Substitutions in a minibinder against an aldehyde ferredoxin oxidoreductase domain protein

The target is an aldehyde ferredoxin oxidoreductase C-terminal domain-containing protein from the TACK group.

Target sequence: MTGERIFNLERCYNIRDAELTRKDDYLPEREFEEPLTIGPAKGTVLSKEDFEKELDEYYELRGWDKTTGRPTKAKLEELGLADVAETLIKLGLIQ

Starting binder sequence: SHEEFVRIVRILARRAGVDLSAPDINDPKELRDWFLDQVFRLIRSPGVSKERRKYLMFLAVQADMAYPRYLRNQ

Co-folded model of the target and the binder:
């Protein structure tokens, strides 16, 4: 079972190793430009504004910074990951 | 809906390269947890490129975003 602590830890590993950021959570740009070809929404273009609103809500739910897409120091401390937070701060990857 | 969520996770699993002969899991929470565990195992594999790690994490986030949406729509 994957818990909140484990998910955040894996996120932090990817931030450290690959400098993951908000842009990496986006659908490919063509998904916002081309009509869907399959499914009940076929023929409609996905709204980038709606996607970004959903992403903001997801970050809020997760306790991640909306600008960077990275866990906040507060969330990591809540999860017992203060040492991870200090490492990422030292590397300049979160505040 | 339940069926829509399961379909999304199975699509994401195929894109991640997770073994499609996976256990018969129909419970949405168990399926999400199983998928996330599989993705994190792949991310930790030796020699995984930076680009592949980002893509795999993107797939994990897509599954994780879909689950709260499923809960709200029950």
């Amino acid at each position: 079972m994957t818990g909140e602590r484990i998910f955040n830890l894996e996120r932090c590993y990817n931030i450290r190793d690959a400098e993951l950021t908000r842009k990496d959570d986006y659908l490919p740009e063509r998904e916002f430009e081309e009509p869907l070809t399959i499914g009940p929404a076929k023929g409609t273009v996905l709204s980038k504004e709606d996607f970004e609103k959903e992403l903001d809500e997801y970050y809020e739910l997760r306790g991640w910074d909306k600008t960077t897409g990275r866990p906040t120091k507060a969330k990591l401390e809540e999860l017992g990951l203060a040492d991870v937070a200090e490492t990422l701060i030292k590397l300049g990857l979160i505040q | 809906s339940h069926e829509e969520f399961v379909r999304i996770v199975r699509i994401l699993a195929r894109r991640a390269g997770v073994d499609l002969s996976a256990p018969d899991i129909n419970d949405p929470k168990e399926l999400r947890d199983w998928f996330l565990d599989q993705v994190f195992r792949l991310i930790r594999s030796p020699g995984v490129s930076k680009e592949r790690r980002k893509y795999l994490m993107f797939l994990a986030v897509q599954a994780d975003m879909a689950y709260p949406r499923y809960l709200r729509n029950q």

Every structure described here, and every gain, loss or tie, is computed rather than measured.

The first candidate has alanine in place of the binder's Ser45 and comes out level with the starting design in the prediction. Neither side chain at this loop position keeps a contact with the target, which may explain the tie. The starting design remains the reference, the best design so far and the basis of the next candidate.

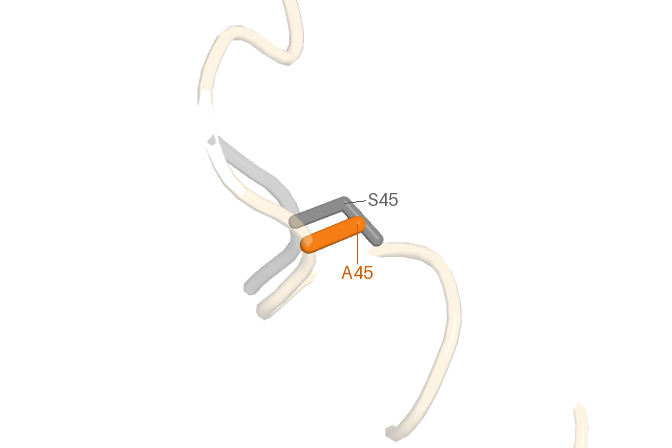
Alanine in place of Ser45, with the old side chain gray and the new one orange; target residues, blue in close-ups, are too distant to appear here. Throughout, dashed lines are the polar contacts of just the one model drawn; a bond that most other predictions lack is treated as absent in the text.

Glycine in place of Ala22, valine in place of Pro23 and glutamine in place of Arg53 are together predicted to improve binding. The first two lie in a loop that makes no lasting target contact at either position. On helix 3, position 53 trades a salt bridge with target Asp17 for packing and a hydrogen bond with target Asn14, a natural pairing of two amides. Binder Arg72 also reaches target Leu61, while binder Lys54 loses its salt bridge to target Asp24. The credit cannot be divided, and all three substitutions enter the reference.

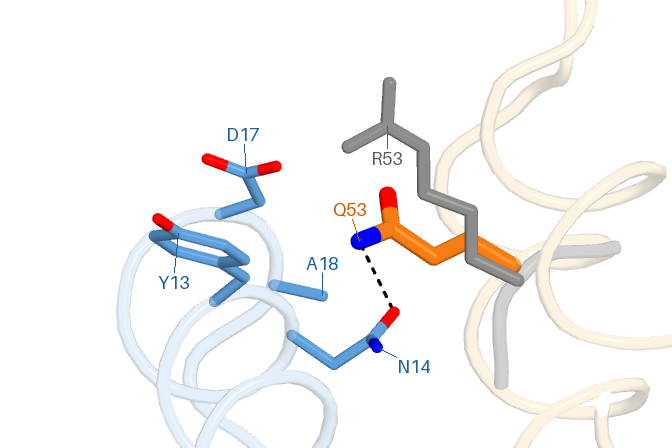
Glutamine in place of Arg53, beside target Tyr13, Asn14, Asp17 and Ala18.

Alanine in place of Ser45, tried on this new reference, leaves predicted binding about the same. The loop residue again stays clear of the target. Binder Arg7 loses contact with target Ile38 at no evident cost, and serine is kept.

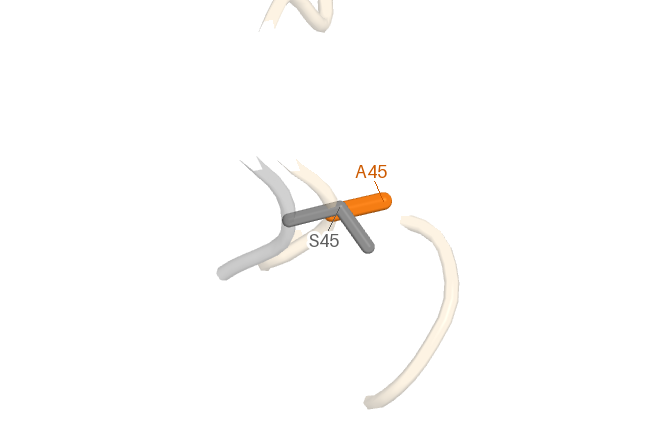
Alanine in place of Ser45, with no target residue near enough to show.

A candidate with asparagine in place of Leu36, leucine in place of Phe58 and tryptophan in place of Asp64 comes out far behind in the prediction, with no reliable placement on the target. In the reference, Leu36 on helix 2 rests on target Phe7, and Phe58 on helix 3 covers target Asp25, Tyr26 and Leu27. Further along, Asp64 forms a hydrogen bond with target Tyr58 and a salt bridge with target Arg62. Reduced hydrophobic packing, lost charge or added bulk could each be responsible. None of the three is kept.

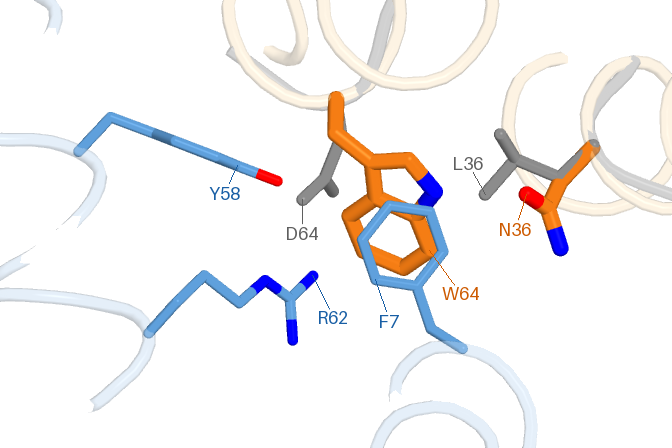
Tryptophan in place of Asp64 and asparagine in place of Leu36, overlaid on the reference pose near target Phe7, Tyr58 and Arg62.

On helix 3, tyrosine in place of Gln53, arginine in place of Lys54 and valine in place of Phe58 are predicted to impair binding severely. The candidate has no trustworthy bound structure and is dropped. Tyrosine may be too large for the site at target Asn14, and valine too short to span target Asp25 to Leu27. Arginine preserves the charge of the lysine that lay against target Ala18 and Leu20, but its own effect is unknown.

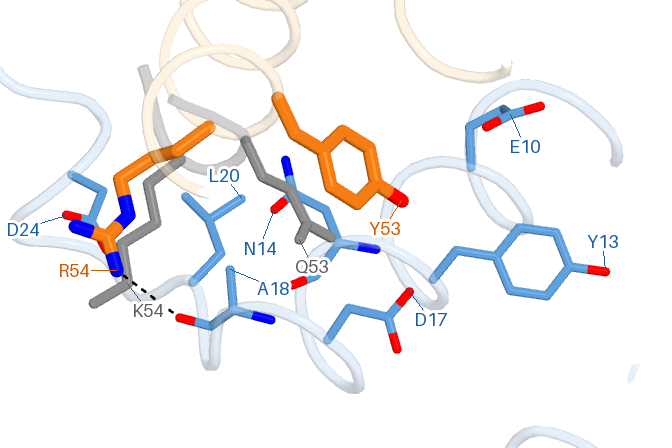
Tyrosine in place of Gln53 and arginine in place of Lys54, with target Asn14, Asp17, Ala18, Leu20 and Asp24.

With leucine in place of Arg7, histidine in place of Gln53 and valine in place of Met65, the design falls far behind in the prediction. Its position on the target is uncertain, leaving only the old contacts as clues. Arg7 on helix 1 touched target Ile38, Gln53 bonded to target Asn14, and Met65 lay across target Glu54, Leu55 and Tyr58. A short, branched valine plausibly lacks methionine's reach, though any of the three could matter. The reference stands.

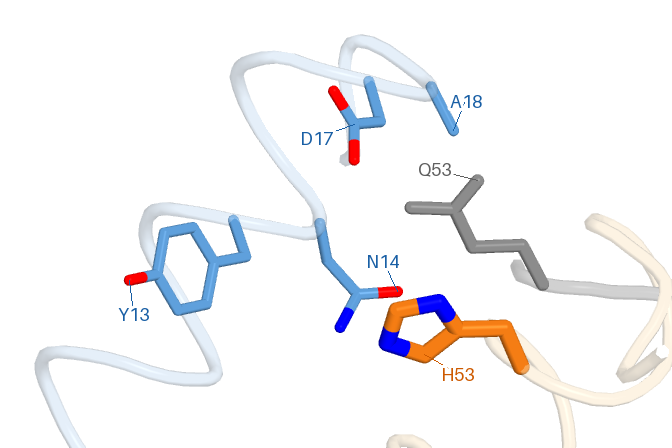
Histidine in place of Gln53, near target Tyr13, Asn14, Asp17 and Ala18.

Histidine in place of Leu36 makes no clear difference to predicted binding. Its ring meets target Phe7 as leucine did, suggesting that this helix 2 position accepts some polarity if packing survives. Binder Phe40 gains contact with target Ile6, and binder Lys50 and Lys54 add interactions with target Ala18, but the hydrogen bond from Gln53 to target Asn14 disappears. Leucine stays.

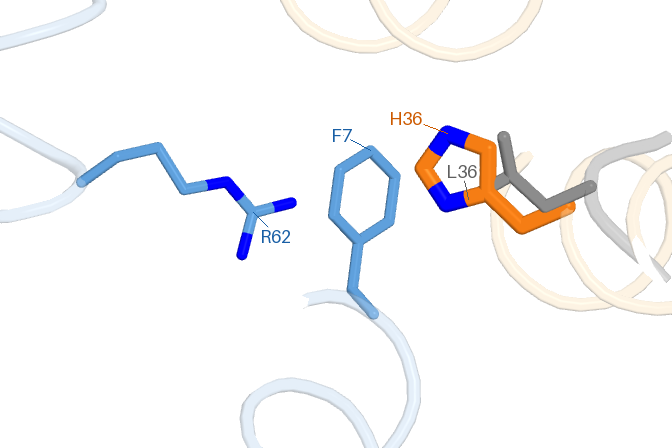
Histidine in place of Leu36, with target Phe7 and Arg62.

Tyrosine in place of Arg44, phenylalanine in place of Val61 and glutamate in place of Arg69 are predicted to impair binding greatly, and no dependable complex emerges. Tyrosine cannot reproduce the salt bridge from helix 2 to target Glu10. Phenylalanine may crowd the space that valine fills between target Asp25 and Tyr58, and glutamate puts a negative charge where arginine grazed target Glu54. These explanations cannot be separated, and the set is discarded.

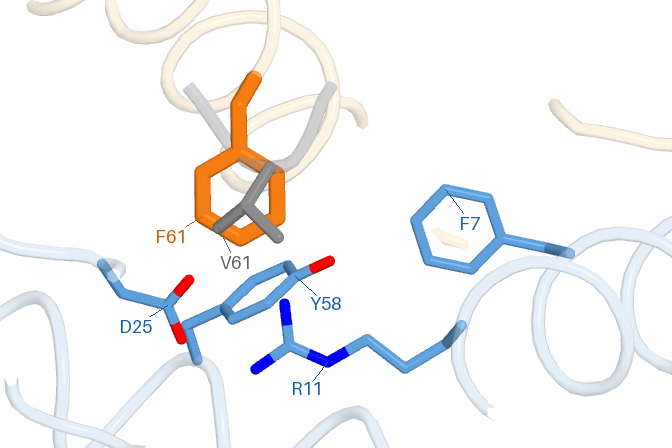
Phenylalanine in place of Val61, among target Phe7, Arg11, Asp25 and Tyr58.

The candidate carrying lysine in place of Phe40, isoleucine in place of Met57 and alanine in place of Val61 comes out far behind in the prediction and cannot be placed with confidence. Binder Phe40 and Met57 both pressed against target Phe7, while Val61 met target Asp25 and Tyr58. Adding a charge while reshaping and shrinking the other side chains probably disrupts this largely hydrophobic cluster. The reference is unchanged.

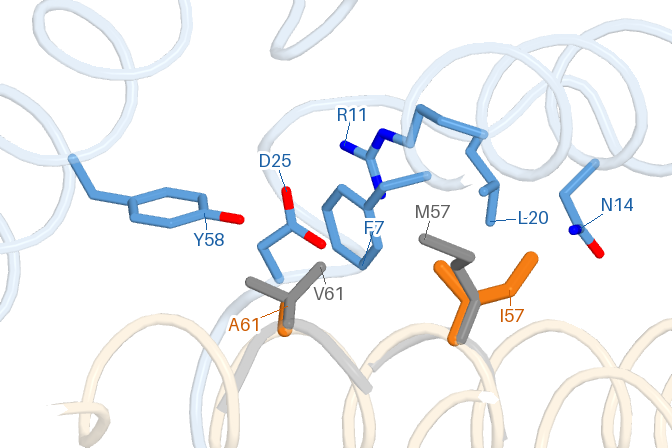
Isoleucine in place of Met57 and alanine in place of Val61, overlaid on the reference pose with target Phe7, Arg11, Leu20, Asp25 and Tyr58.

Serine in place of Met57, on its own, is predicted to improve binding. Methionine stretched from helix 3 across target Phe7, Arg11, Asn14 and Leu20. Serine gives up the first two, still touches Leu20 and forms a hydrogen bond with Asn14. Nearby, target Asp17 gains a salt bridge from binder Lys50 and a hydrogen bond from binder Gln53. These polar interactions appear to outweigh the lost packing in this setting, and serine joins the reference.

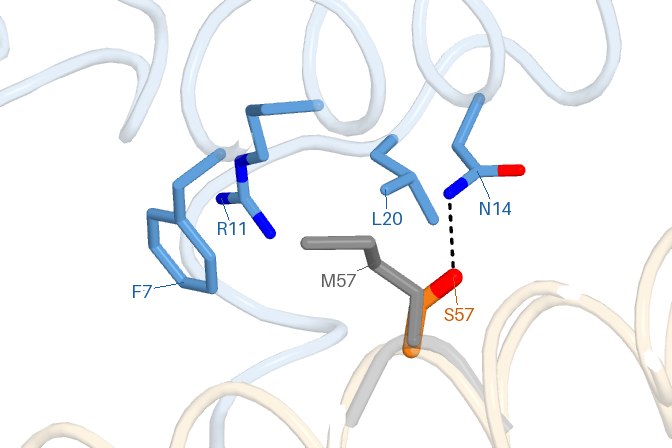
Serine in place of Met57, facing target Phe7, Arg11, Asn14 and Leu20.

Serine in place of Arg7, arginine in place of Lys29 and glutamate in place of Asp64 come out behind in the prediction. Position 7 loses its contact with target Lys42, while position 29 on helix 2 has no stable partner either way. Glu64 keeps the packing and the salt bridge to target Arg62 but loses the hydrogen bond to target Tyr58, perhaps because it is one carbon longer. Either loss could account for the result, and nothing is carried forward.

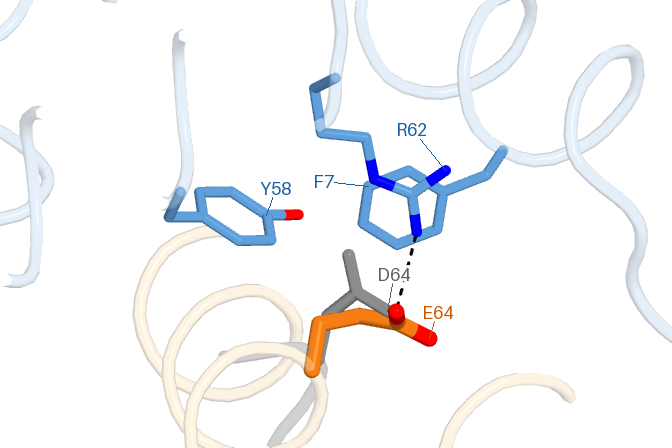
Glutamate in place of Asp64, beside target Phe7, Tyr58 and Arg62.

Combining tyrosine in place of Glu4, valine in place of Phe40 and tyrosine in place of Gln53 is predicted to impair binding sharply, leaving no credible bound arrangement. Glu4 on helix 1 had touched target Pro40, Phe40 had covered target Phe7 and Glu10, and Gln53 had bonded to target Asn14 and Asp17. A ring at position 53 again accompanies a large setback, although it has not been tested alone. The reference holds.

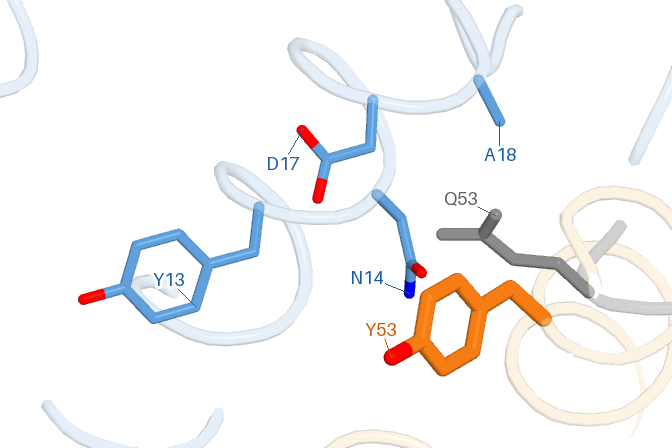
Tyrosine in place of Gln53, with target Tyr13, Asn14, Asp17 and Ala18.

Tyrosine in place of Arg32, tyrosine in place of Phe40 and lysine in place of Arg69 roughly tie with the reference in the prediction. On helix 2, Tyr32 replaces a like-charge approach to target Arg62 with a hydrogen bond, and Tyr40 preserves the packing against target Phe7 and Glu10. However, Lys69 loses arginine's salt bridge to target Glu57, and binder Lys50 and Gln53 lose interactions with target Asp17. Gains and losses may cancel, and the candidate is not adopted.

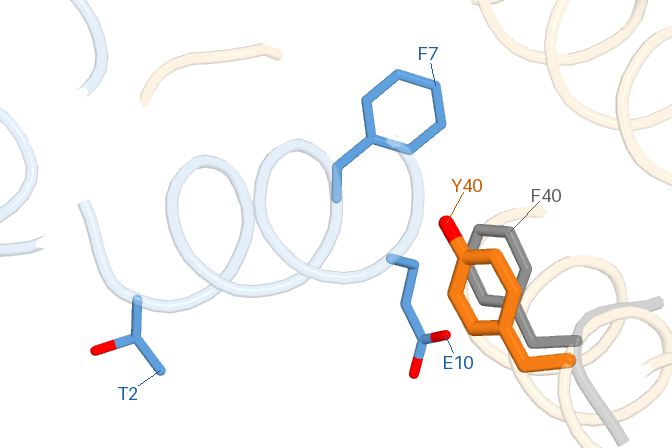
Tyrosine in place of Phe40, near target Thr2, Phe7 and Glu10.

On helix 1, tyrosine in place of His2, phenylalanine in place of Leu12 and serine in place of Ala16 put the design far behind in the prediction. None of these positions holds a target contact before or after, yet the binder shifts. Its Lys50 and Gln53 lose contacts with target Asp17, while its Gln62 finds the backbone of target Asp25. Altered packing within the binder may be passed on to the interface. All three are left out.

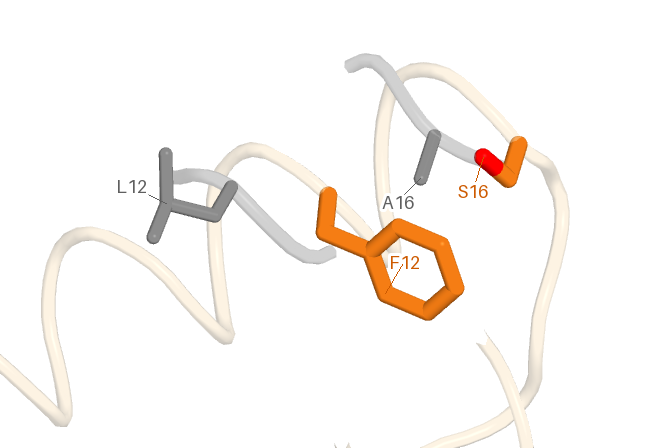
Phenylalanine in place of Leu12 and serine in place of Ala16, with the old binder overlaid on the new pose and no target residue in range.

Isoleucine in place of Asp64 is predicted to impair binding severely, and the binder no longer has a well-defined place on the target. Isoleucine could in principle pack against target Phe7 and Tyr58, but it offers neither the hydrogen bond to Tyr58 nor a charge for target Arg62. As a lone substitution, it is good evidence that this site favors a polar anchor among its aromatic rings. Aspartate is retained.

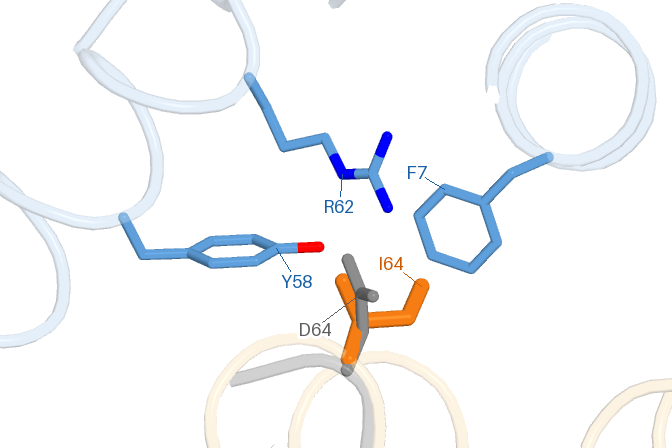
Isoleucine in place of Asp64, overlaid on the reference pose with target Phe7, Tyr58 and Arg62.

Glutamate in place of Arg7 comes out behind in the prediction. Arginine lay against target Lys42, whereas glutamate only brushes target Ile38, and binder Arg69 loses its salt bridge to target Glu57. An acid might seem a good partner for lysine, but no such pair forms, so reach may matter more here than charge. Arginine stays.

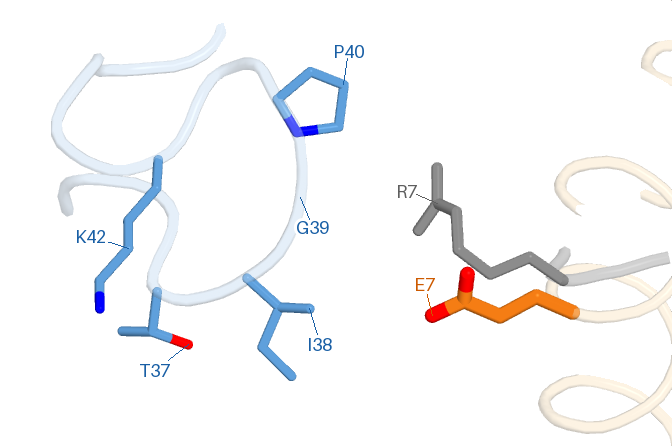
Glutamate in place of Arg7, alongside target Ile38, Pro40 and Lys42.

A candidate with phenylalanine in place of Trp34, methionine in place of Ser57 and valine in place of Pro68 comes out ahead in the prediction. Position 34 on helix 2 has no persistent target contact in either form. Met57 exchanges the hydrogen bond to target Asn14 for packing against target Phe7, Glu10 and Arg11, while keeping Leu20. Val68 reaches target Tyr58 and Leu61, where the reference's proline had no lasting hold, and removing proline may also steady helix 3. Binder Phe40 and Lys54 gain contacts, while binder Ile43, Arg44 and Lys50 lose some. Since serine previously beat methionine in isolation, the gain need not come from methionine's return. All three are kept.

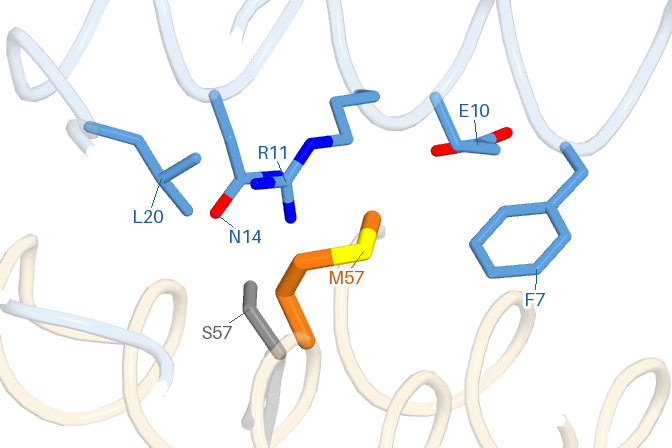
Methionine in place of Ser57, with target Phe7, Glu10, Arg11, Asn14 and Leu20.

This candidate is the best overall, far ahead of the start in the prediction and with a confidently modelled interface. It differs from the start by Gly22, Val23, Phe34, Gln53 and Val68.

Final binder sequence: SHEEFVRIVRILARRAGVDLSGVDINDPKELRDFFLDQVFRLIRSPGVSKERQKYLMFLAVQADMAYVRYLRNQ

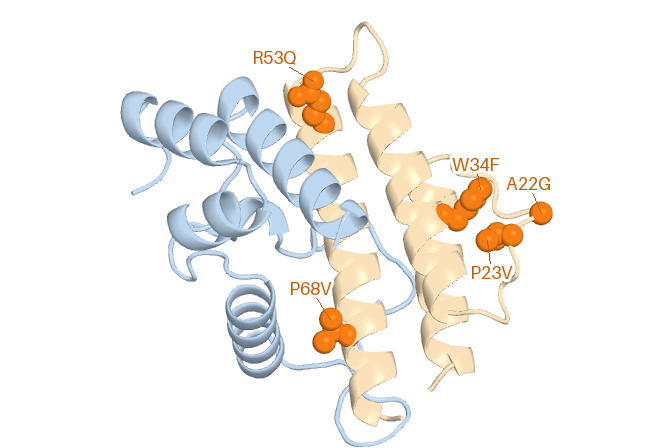
The whole final complex, with the target pale blue, the binder pale orange and side chains that differ from the start as orange spheres.

The predictions favor a binder that covers target Phe7 and Tyr58 with hydrophobic side chains from helices 2 and 3. Binder Leu36, Phe40, Met57 and Ala60 surround the first, and Val61, Met65 and Val68 meet the second, while Phe58 lies over target Asp25 to Leu27. The clearest single preference is for aspartate at binder position 64, pairing with target Tyr58 and Arg62. Around this core, binder Arg44, Lys54, Arg69 and Arg72 supply positive charges for target Glu10, Asp24, Glu54 and Glu57, respectively.

The predictions leave room in the binder for histidine at 36, tyrosine at 40, and either serine or methionine at 57. They count directly against isoleucine at 64 and glutamate at 7. With less certainty, because the substitutions came in groups, they favor glutamine over rings at 53, aromatic side chains at 40 and 58, valine over larger or smaller residues at 61, and leaving His2, Leu12 and Ala16 of helix 1 undisturbed.